The target is a four helix bundle protein.

Target sequence: MAIHTELPIYKLTYELMLLTMELTKHMPRELKATLGRKLHEECFNLTILVYRANCATAKTPHLDMLLERVQVTELLFRLARDLRAISTGQYSRGFELTDKIGRQGNGWRKHSASSPAAPPSRR

Starting nanobody sequence: QLQLVESGGGLVQAGGSLRLSCTASGSVDAMGWFRQGPGKEREFVAYIVLVIDETYYADSVKGRFTISRDNAKNTLYLQMNSLKSEDTAVYYCAATYLENRRWPKVWGKGTRVTVSS

The predicted pose of the binder on its target:
């Protein structure tokens, strides 16, 4: 079992968290305290879900939740653009990361749902 | 077509209160208020993201304005207290919903709020 910090999907979630920290610095005060906080929470939760999926024998529940929270994170990035808390270019950087995380998370979920002969697969 | 109908605008004295309403003709995933003052660009006022039950406010209105929703009536409210002359604007309701893997934004016609000093 690979250390989760070496997984490509973990590196993407970490990169997303760093981007969120950067973008939050420039948000208006009230949005920084609310929308910025929520974005940080969701991005950190993605890293935790990757860790949990890496450690778990039954990975599917953690990966299902990861995929759901990625969609919530993407919605919050779209909202941040719509409220002019971030630019369209900044939104595009965030979307690129959430899209990659979503695709890799879905691929991992499909792999985990395959036959028990494939480690680490669901039984 | 999603339709948004605002109401509740009018003339009010500084320090007074108004309540704006916005009724949506169909399901929405997020709704909020923007405003455009004389000679200014349209700016964010308050927003609610229904799927995660989060509300957001602009710096200029926090503590004075409260956004809320009546899900049964599919209606968004903006309670505006301690109004100031700088709150004078046309207030637009906006909503977003998922359609064909997109998040189109729909606007109401606007309702005018005038705050006299």
């Amino acid at each position: 079992m690979a250390i989760h910090t070496e997984l490509p999907i973990y590196k993407l979630t970490y990169e997303l968290m760093l981007l969120t920290m950067e973008l939050t610095k420039h948000m208006p005060r009230e949005l920084k305290a609310t929308l910025g906080r929520k974005l940080h929470e969701e991005c950190f939760n993605l890293t935790i879900l990757v860790y949990r999926a890496n450690c778990a024998t039954a990975k599917t529940p953690h990966l299902d939740m990861l995929l759901e929270r990625v969609q919530v994170t993407e919605l919050l990035f779209r909202l941040a653009r719509d409220l002019r808390a971030i630019s369209t270019g900044q939104y595009s950087r965030g979307f690129e990361l959430t899209d990659k995380i979503g695709r890799q998370g879905n691929g991992w979920r499909k792999h985990s749902a395959s036959s028990p002969a494939a480690p680490p697969s669901r039984r | 077509q999603l339709q948004l109908v605002e109401s509740g605008g009018g003339l009010v004295q500084a320090g007074g209160s108004l309540r704006l309403s916005c009724t949506a003709s169909g399901s929405v995933d997020a709704m909020g208020w923007f405003r455009q003052g004389p000679g200014k660009e349209r700016e964010f006022v308050a927003y609610i993201v229904l799927v995660i039950d989060e509300t957001y406010y602009a710096d200029s209105v926090k503590g004075r304005f409260t956004i809320s929703r009546d899900n049964a009536k599919n209606t968004l409210y903006l309670q505006m207290n301690s109004l100031k002359s700088e709150d004078t604007a046309v207030y637009y309701c906006a909503a977003t919903y998922l359609e064909n893997r997109r998040w189109p934004k729909v606007w109401g016609k606007g309702t005018r709020v005038t705050v006299s000093s």

All structures and binding changes here are computed predictions, not measurements.

## Step 1: Ile52

The binder's Ile52 rests against target Lys38, Val72 and Leu76. Does mutating isoleucine 52 to tryptophan enhance predicted affinity over the starting design?

No, it is greatly diminished, and no reliable binding arrangement emerges. The bulky indole probably cannot fit where isoleucine does. The starting sequence remains the working design.

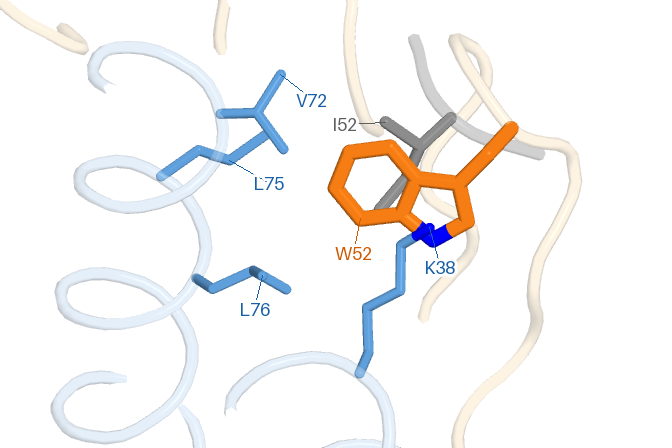
Isoleucine 52 to tryptophan near target Lys38, Val72 and Leu76, with the old side chain gray, the new orange and target residues blue. Each close-up shows one of several predicted models, with close polar atoms joined by dashes; the discussion ignores those that don't recur across predictions.

## Step 2: Val28

The binder's Val28 has no lasting target contact. What happens to binding on mutating valine 28 to threonine?

Predicted binding stays about level. Threonine makes no lasting contact either, so its hydroxyl probably matters little. Valine is kept.

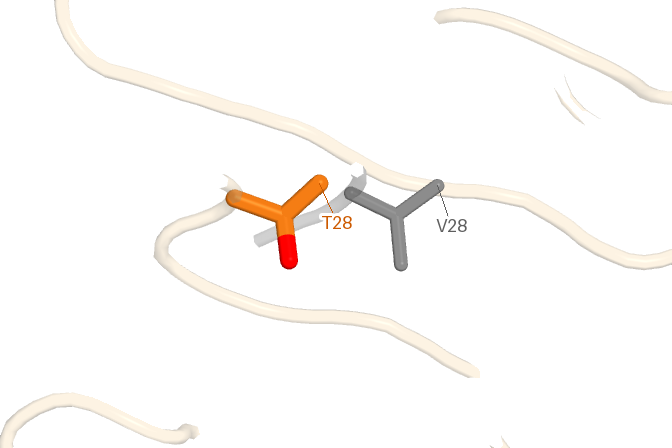
Valine 28 to threonine, with no target residue near enough to show.

## Step 3: Tyr47

The binder's Tyr47 leans on target Leu79. Can we mutate tyrosine 47 to proline without losing binding?

No, predicted binding drops sharply, and the binder cannot be placed with confidence. Proline removes the aromatic ring and may distort the framework strand. Tyrosine stays.

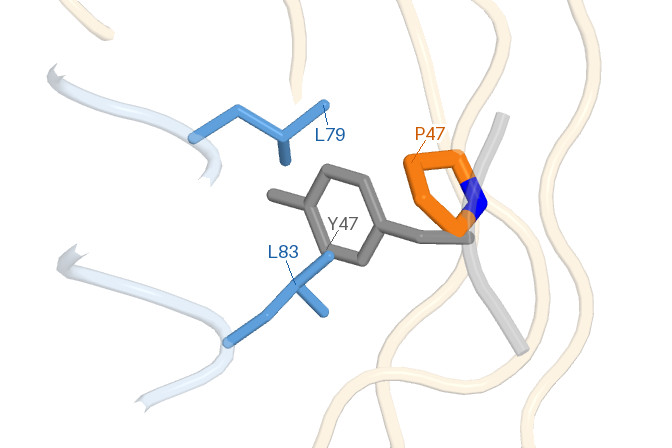
Tyrosine 47 to proline beside target Leu79 and Leu83.

## Step 4: Tyr47

Given that same contact with target Leu79, does mutating tyrosine 47 to leucine gain or lose affinity?

It loses predicted affinity. Leucine still reaches Leu79, but the binder's Tyr56 no longer does, and contacts with target Glu30 and Asp82 lapse despite a new hydrogen bond elsewhere. The tyrosine ring, which is retained, may help position its neighbors.

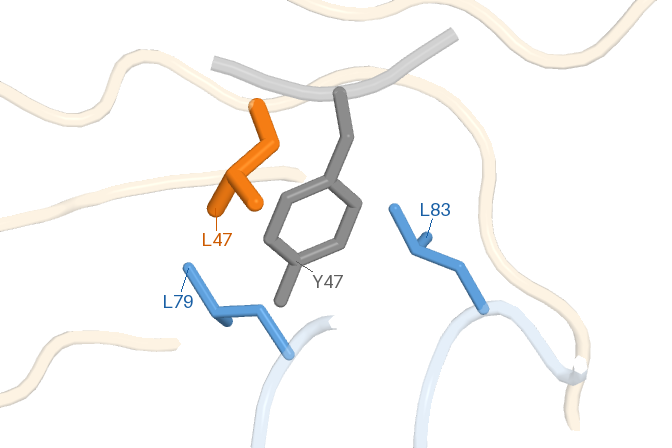
Tyrosine 47 to leucine beside target Leu79 and Leu83.

## Step 5: Pro104

The binder's Pro104 makes no consistent target contact. Judge proline 104 to tyrosine: does binding drop?

No, predicted binding climbs. Tyrosine has no consistent contact either, but the binder's Thr96 now meets target Leu75. The benefit may be indirect, from releasing proline's constraint on the loop. Tyr104 joins the working design.

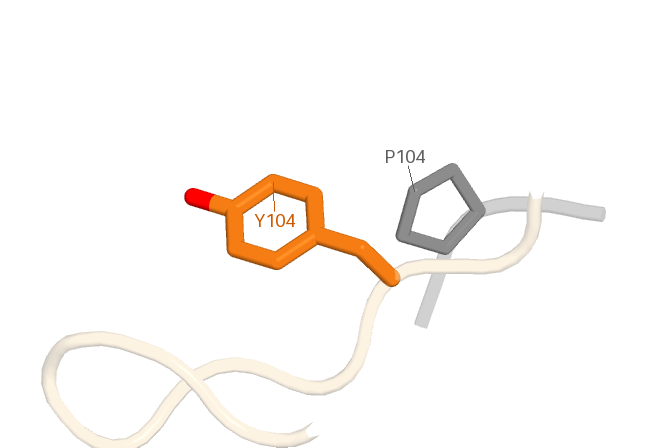
Proline 104 to tyrosine, with no target residue near enough to show.

## Step 6: Tyr56

The binder's Tyr56 lies across target Leu31, Thr34, Leu35 and Leu79. Does mutating tyrosine 56 to glutamine enhance affinity over the working design?

No, predicted affinity is greatly diminished, with no dependable pose. A flexible polar amide is probably a poor substitute for a ring on this leucine-rich patch. Tyrosine stays.

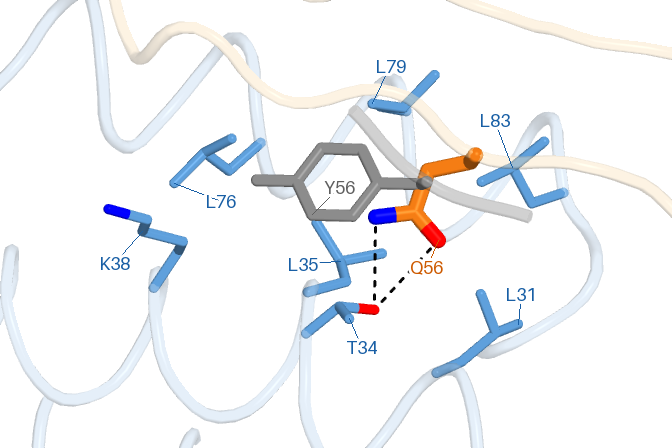
Tyrosine 56 to glutamine among target Leu31, Thr34, Leu35 and Leu79.

## Step 7: Lys105

The binder's Lys105 touches target Asp82 and forms a salt bridge with it. What happens on mutating lysine 105 to threonine?

Predicted binding increases. Threonine still touches Asp82 and hydrogen-bonds to both it and target Arg78, while the binder's Asp29 and Val49 gain contact with target Leu75. A short, neutral hydroxyl group may suit this oppositely charged pair better than another positive charge. Thr105 is carried forward.

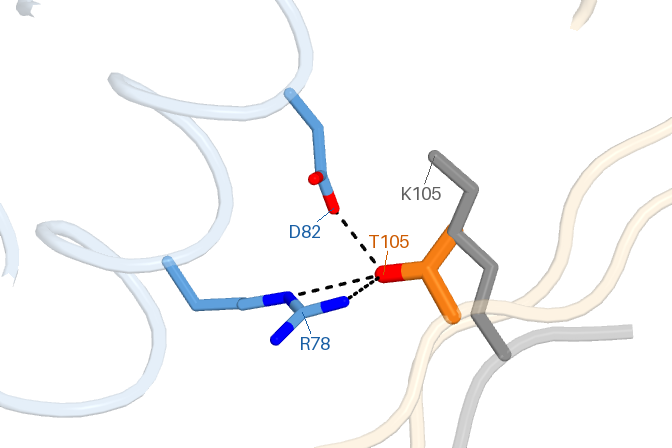
Lysine 105 to threonine beside target Arg78 and Asp82.

## Step 8: Tyr56

The binder's Tyr56 now covers target Thr34, Leu35 and Leu79. Can we mutate tyrosine 56 to threonine without losing binding?

No, binding is expected to drop. Threonine touches only Thr34, apparently too short to reach the leucines. The working design is unchanged.

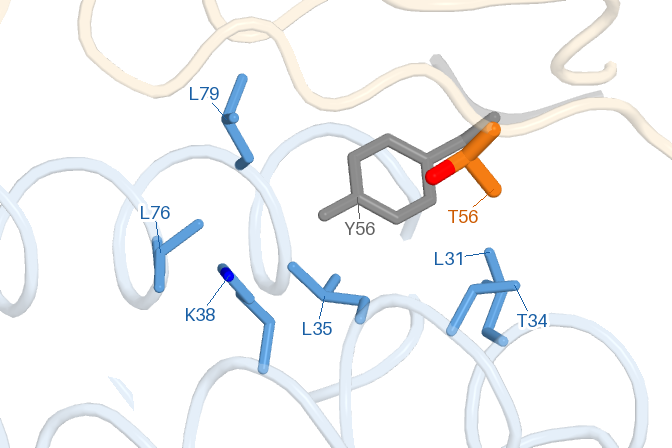
Tyrosine 56 to threonine near target Thr34, Leu35 and Leu79.

## Step 9: Tyr56

On that same target patch of Thr34, Leu35 and Leu79, does mutating the binder's tyrosine 56 to aspartate gain or lose affinity?

It loses a great deal of predicted affinity, and its placement becomes uncertain. Burying a charge among leucines is likely costly, and aspartate, like glutamine and threonine, lacks a broad ring. Tyrosine is kept.

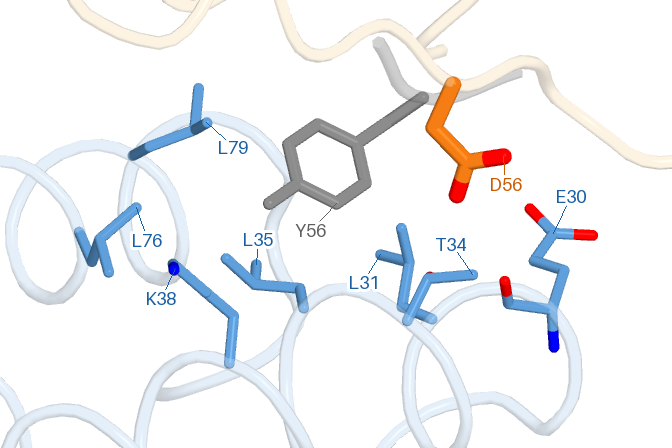
Tyrosine 56 to aspartate, overlaid on the earlier design's pose, near target Thr34, Leu35 and Leu79.

## Step 10: Tyr47

The binder's Tyr47 now contacts target Leu79 and Leu83. Judge tyrosine 47 to aspartate: does binding drop?

Yes, predicted binding drops steeply. The binder docks differently, leaving Asp47 without a stable target partner. Together with proline and leucine, this suggests that the site prefers a large aromatic surface. Tyrosine remains.

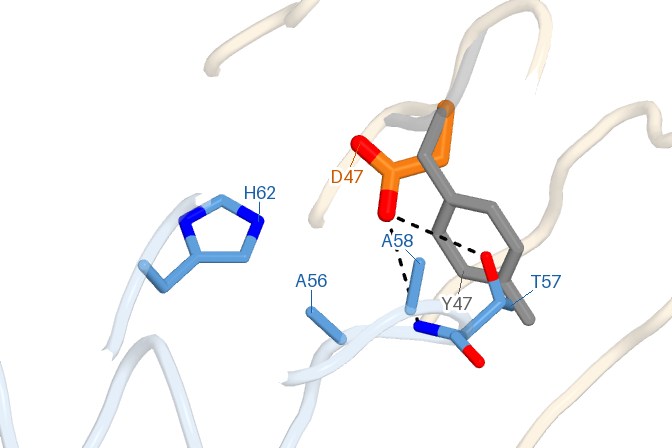
Tyrosine 47 to aspartate, with the old binder overlaid on the new pose, near target Ala56, Thr57, Ala58 and His62.

## Step 11: Thr96

The binder's Thr96 touches target Leu75. Does mutating threonine 96 to methionine enhance affinity?

No, predicted affinity is diminished, although methionine reaches target Leu75, Arg78 and Leu79. Hydrogen bonds from binder Asp59 to target Glu30 and from binder Trp103 to target Glu74 disappear as other polar contacts form. The long, flexible chain may unsettle its surroundings. The mutation is not adopted.

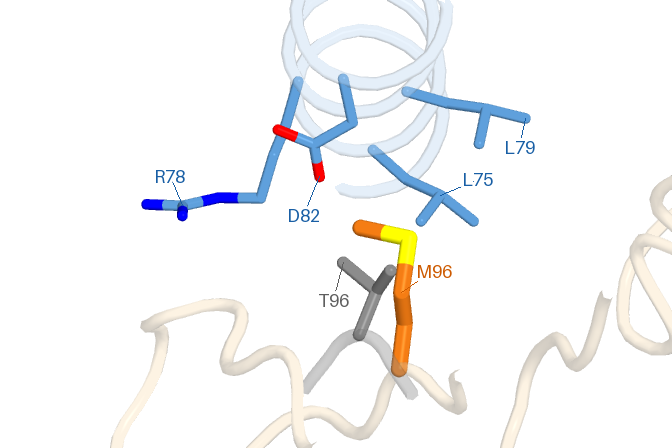
Threonine 96 to methionine near target Leu75, Arg78 and Leu79.

## Step 12: Arg101

The binder's Arg101 forms a salt bridge with target Asp99. What happens on mutating arginine 101 to isoleucine?

Predicted binding decreases. Isoleucine loses the bridge and only grazes target Gln71, while the binder's Asp29 and Val49 let go of target Leu75. A long polar side chain may help seat the loops. Arginine stays.

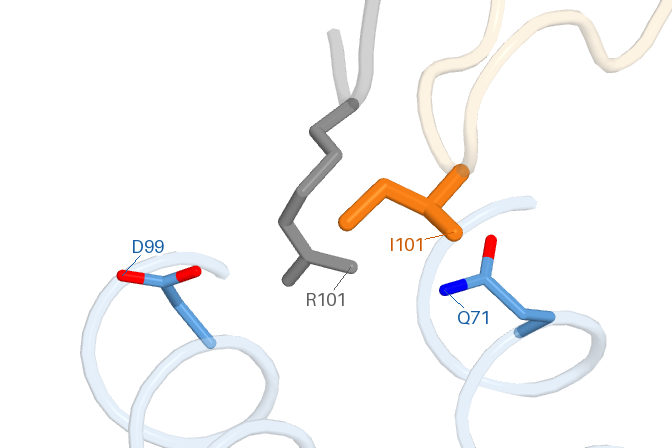
Arginine 101 to isoleucine near target Gln71 and Asp99.

## Step 13: Thr96

The binder's Thr96 still rests on target Leu75. Can we mutate threonine 96 to isoleucine without losing binding?

Yes, binding is expected to improve. Isoleucine contacts target Leu75, Arg78 and Leu79, and the binder's Val49 gains target Leu76. Methionine reached the same partners from position 96, so shape probably explains the difference: isoleucine adds nonpolar surface while keeping threonine's branch near the backbone. Ile96 enters the working design.

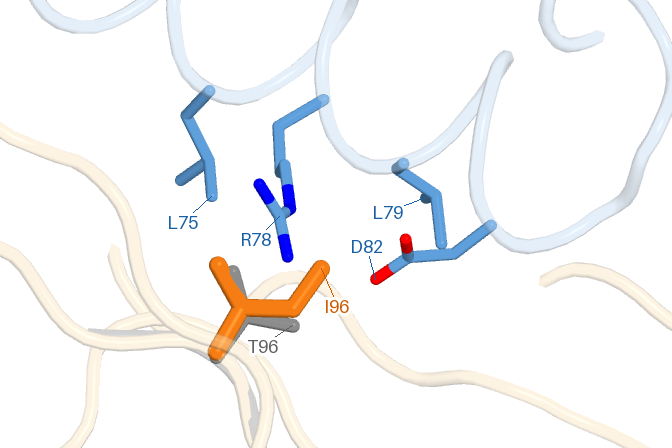
Threonine 96 to isoleucine near target Leu75, Arg78 and Leu79.

## Step 14: Arg101

The binder's Arg101 now sits near target Arg103, another positive charge. Does mutating arginine 101 to methionine gain or lose affinity?

It loses predicted affinity heavily. Methionine merely brushes target Gln71. The binder's Trp103 gains hydrogen bonds to Gln71, but its Asp29 and Val49 leave target Leu75, and Val49 also leaves Leu76. Isoleucine here caused a similar shift, suggesting that arginine supports the loop arrangement, though its own contacts do not explain how. Arginine is retained.

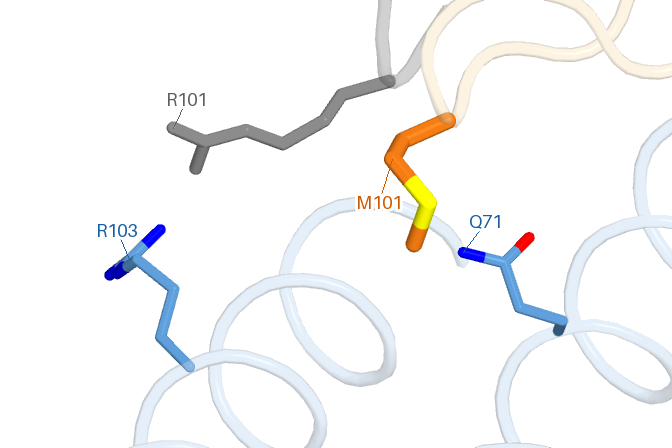
Arginine 101 to methionine near target Gln71 and Arg103.

## Step 15: Ile96

The binder's Ile96 nestles against target Leu75, Arg78 and Leu79. Judge isoleucine 96 to glutamate: does binding drop?

Yes, predicted binding drops sharply. The binder shifts to another pose, where glutamate hydrogen-bonds to target Ser87, Thr88 and the Gly89 backbone. The original leucine-lined site probably cannot accommodate a carboxylate, even with Arg78 nearby. Isoleucine stays.

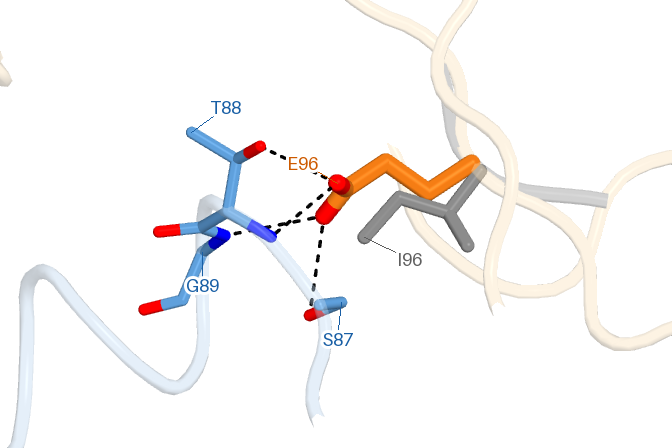
Isoleucine 96 to glutamate, with the old binder overlaid on the new pose, near target Ser87, Thr88 and Gly89.

## Step 16: Ile96

With the binder's Ile96 still against target Leu75, Arg78 and Leu79, does mutating isoleucine 96 to aspartate enhance affinity?

No, predicted affinity is diminished. The pose changes again, with aspartate hydrogen-bonding to target Ser87 and the backbone of Thr88 and Gly89. Charge again seems unwelcome at the original site, though the contacts leave unexplained why aspartate costs less than glutamate. Isoleucine is kept.

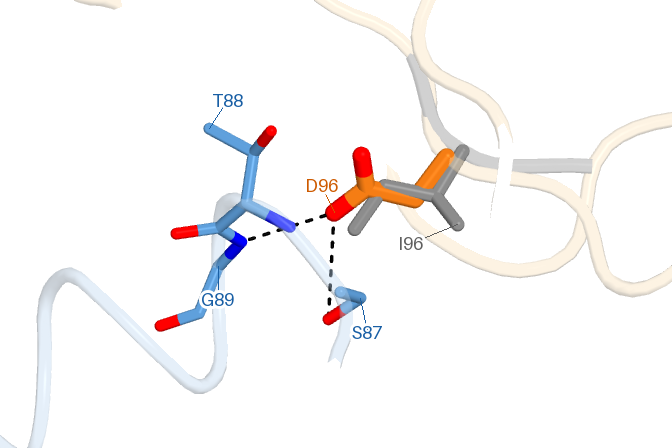
Isoleucine 96 to aspartate, with the old binder overlaid on the new pose, near target Ser87, Thr88 and Gly89.

## What the predictions favor

The best design combines proline 104 to tyrosine, lysine 105 to threonine and threonine 96 to isoleucine. Its predicted binding is far better than the starting design's, and its interface is modelled with confidence.

Final sequence: QLQLVESGGGLVQAGGSLRLSCTASGSVDAMGWFRQGPGKEREFVAYIVLVIDETYYADSVKGRFTISRDNAKNTLYLQMNSLKSEDTAVYYCAAIYLENRRWYTVWGKGTRVTVSS

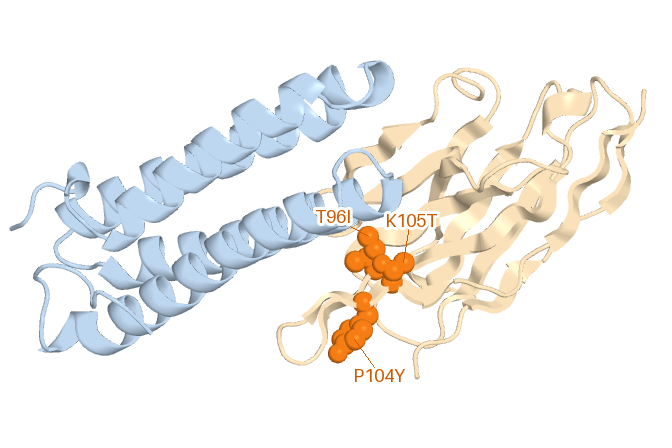
The final complex, with the target pale blue, the binder pale orange and side chains that differ from the start as orange spheres.

The predictions favor a binder that covers the target's leucine-rich face with well-fitted nonpolar surface. That means aromatic rings at binder positions 47 and 56, which share target Leu79 and reach Leu83 and Leu35 respectively. It also means compact, branched isoleucines at 52, against target Val72 and Leu76, and at 96, against target Leu75 and Leu79. The binder's Trp103 lies broadly across target Gln71, Glu74, Leu75, Arg78 and Phe95, though no mutation tests it.

Around this core, the predictions favor a small hydrogen-bonding threonine at binder position 105 for target Arg78 and Asp82, arginine at 101, and tyrosine over proline at 104. They disfavor tryptophan's bulk at 52, losing the aromatic ring at 47 or 56, methionine at 96, nonpolar replacements at 101, and negative charge at 47, 56 or 96.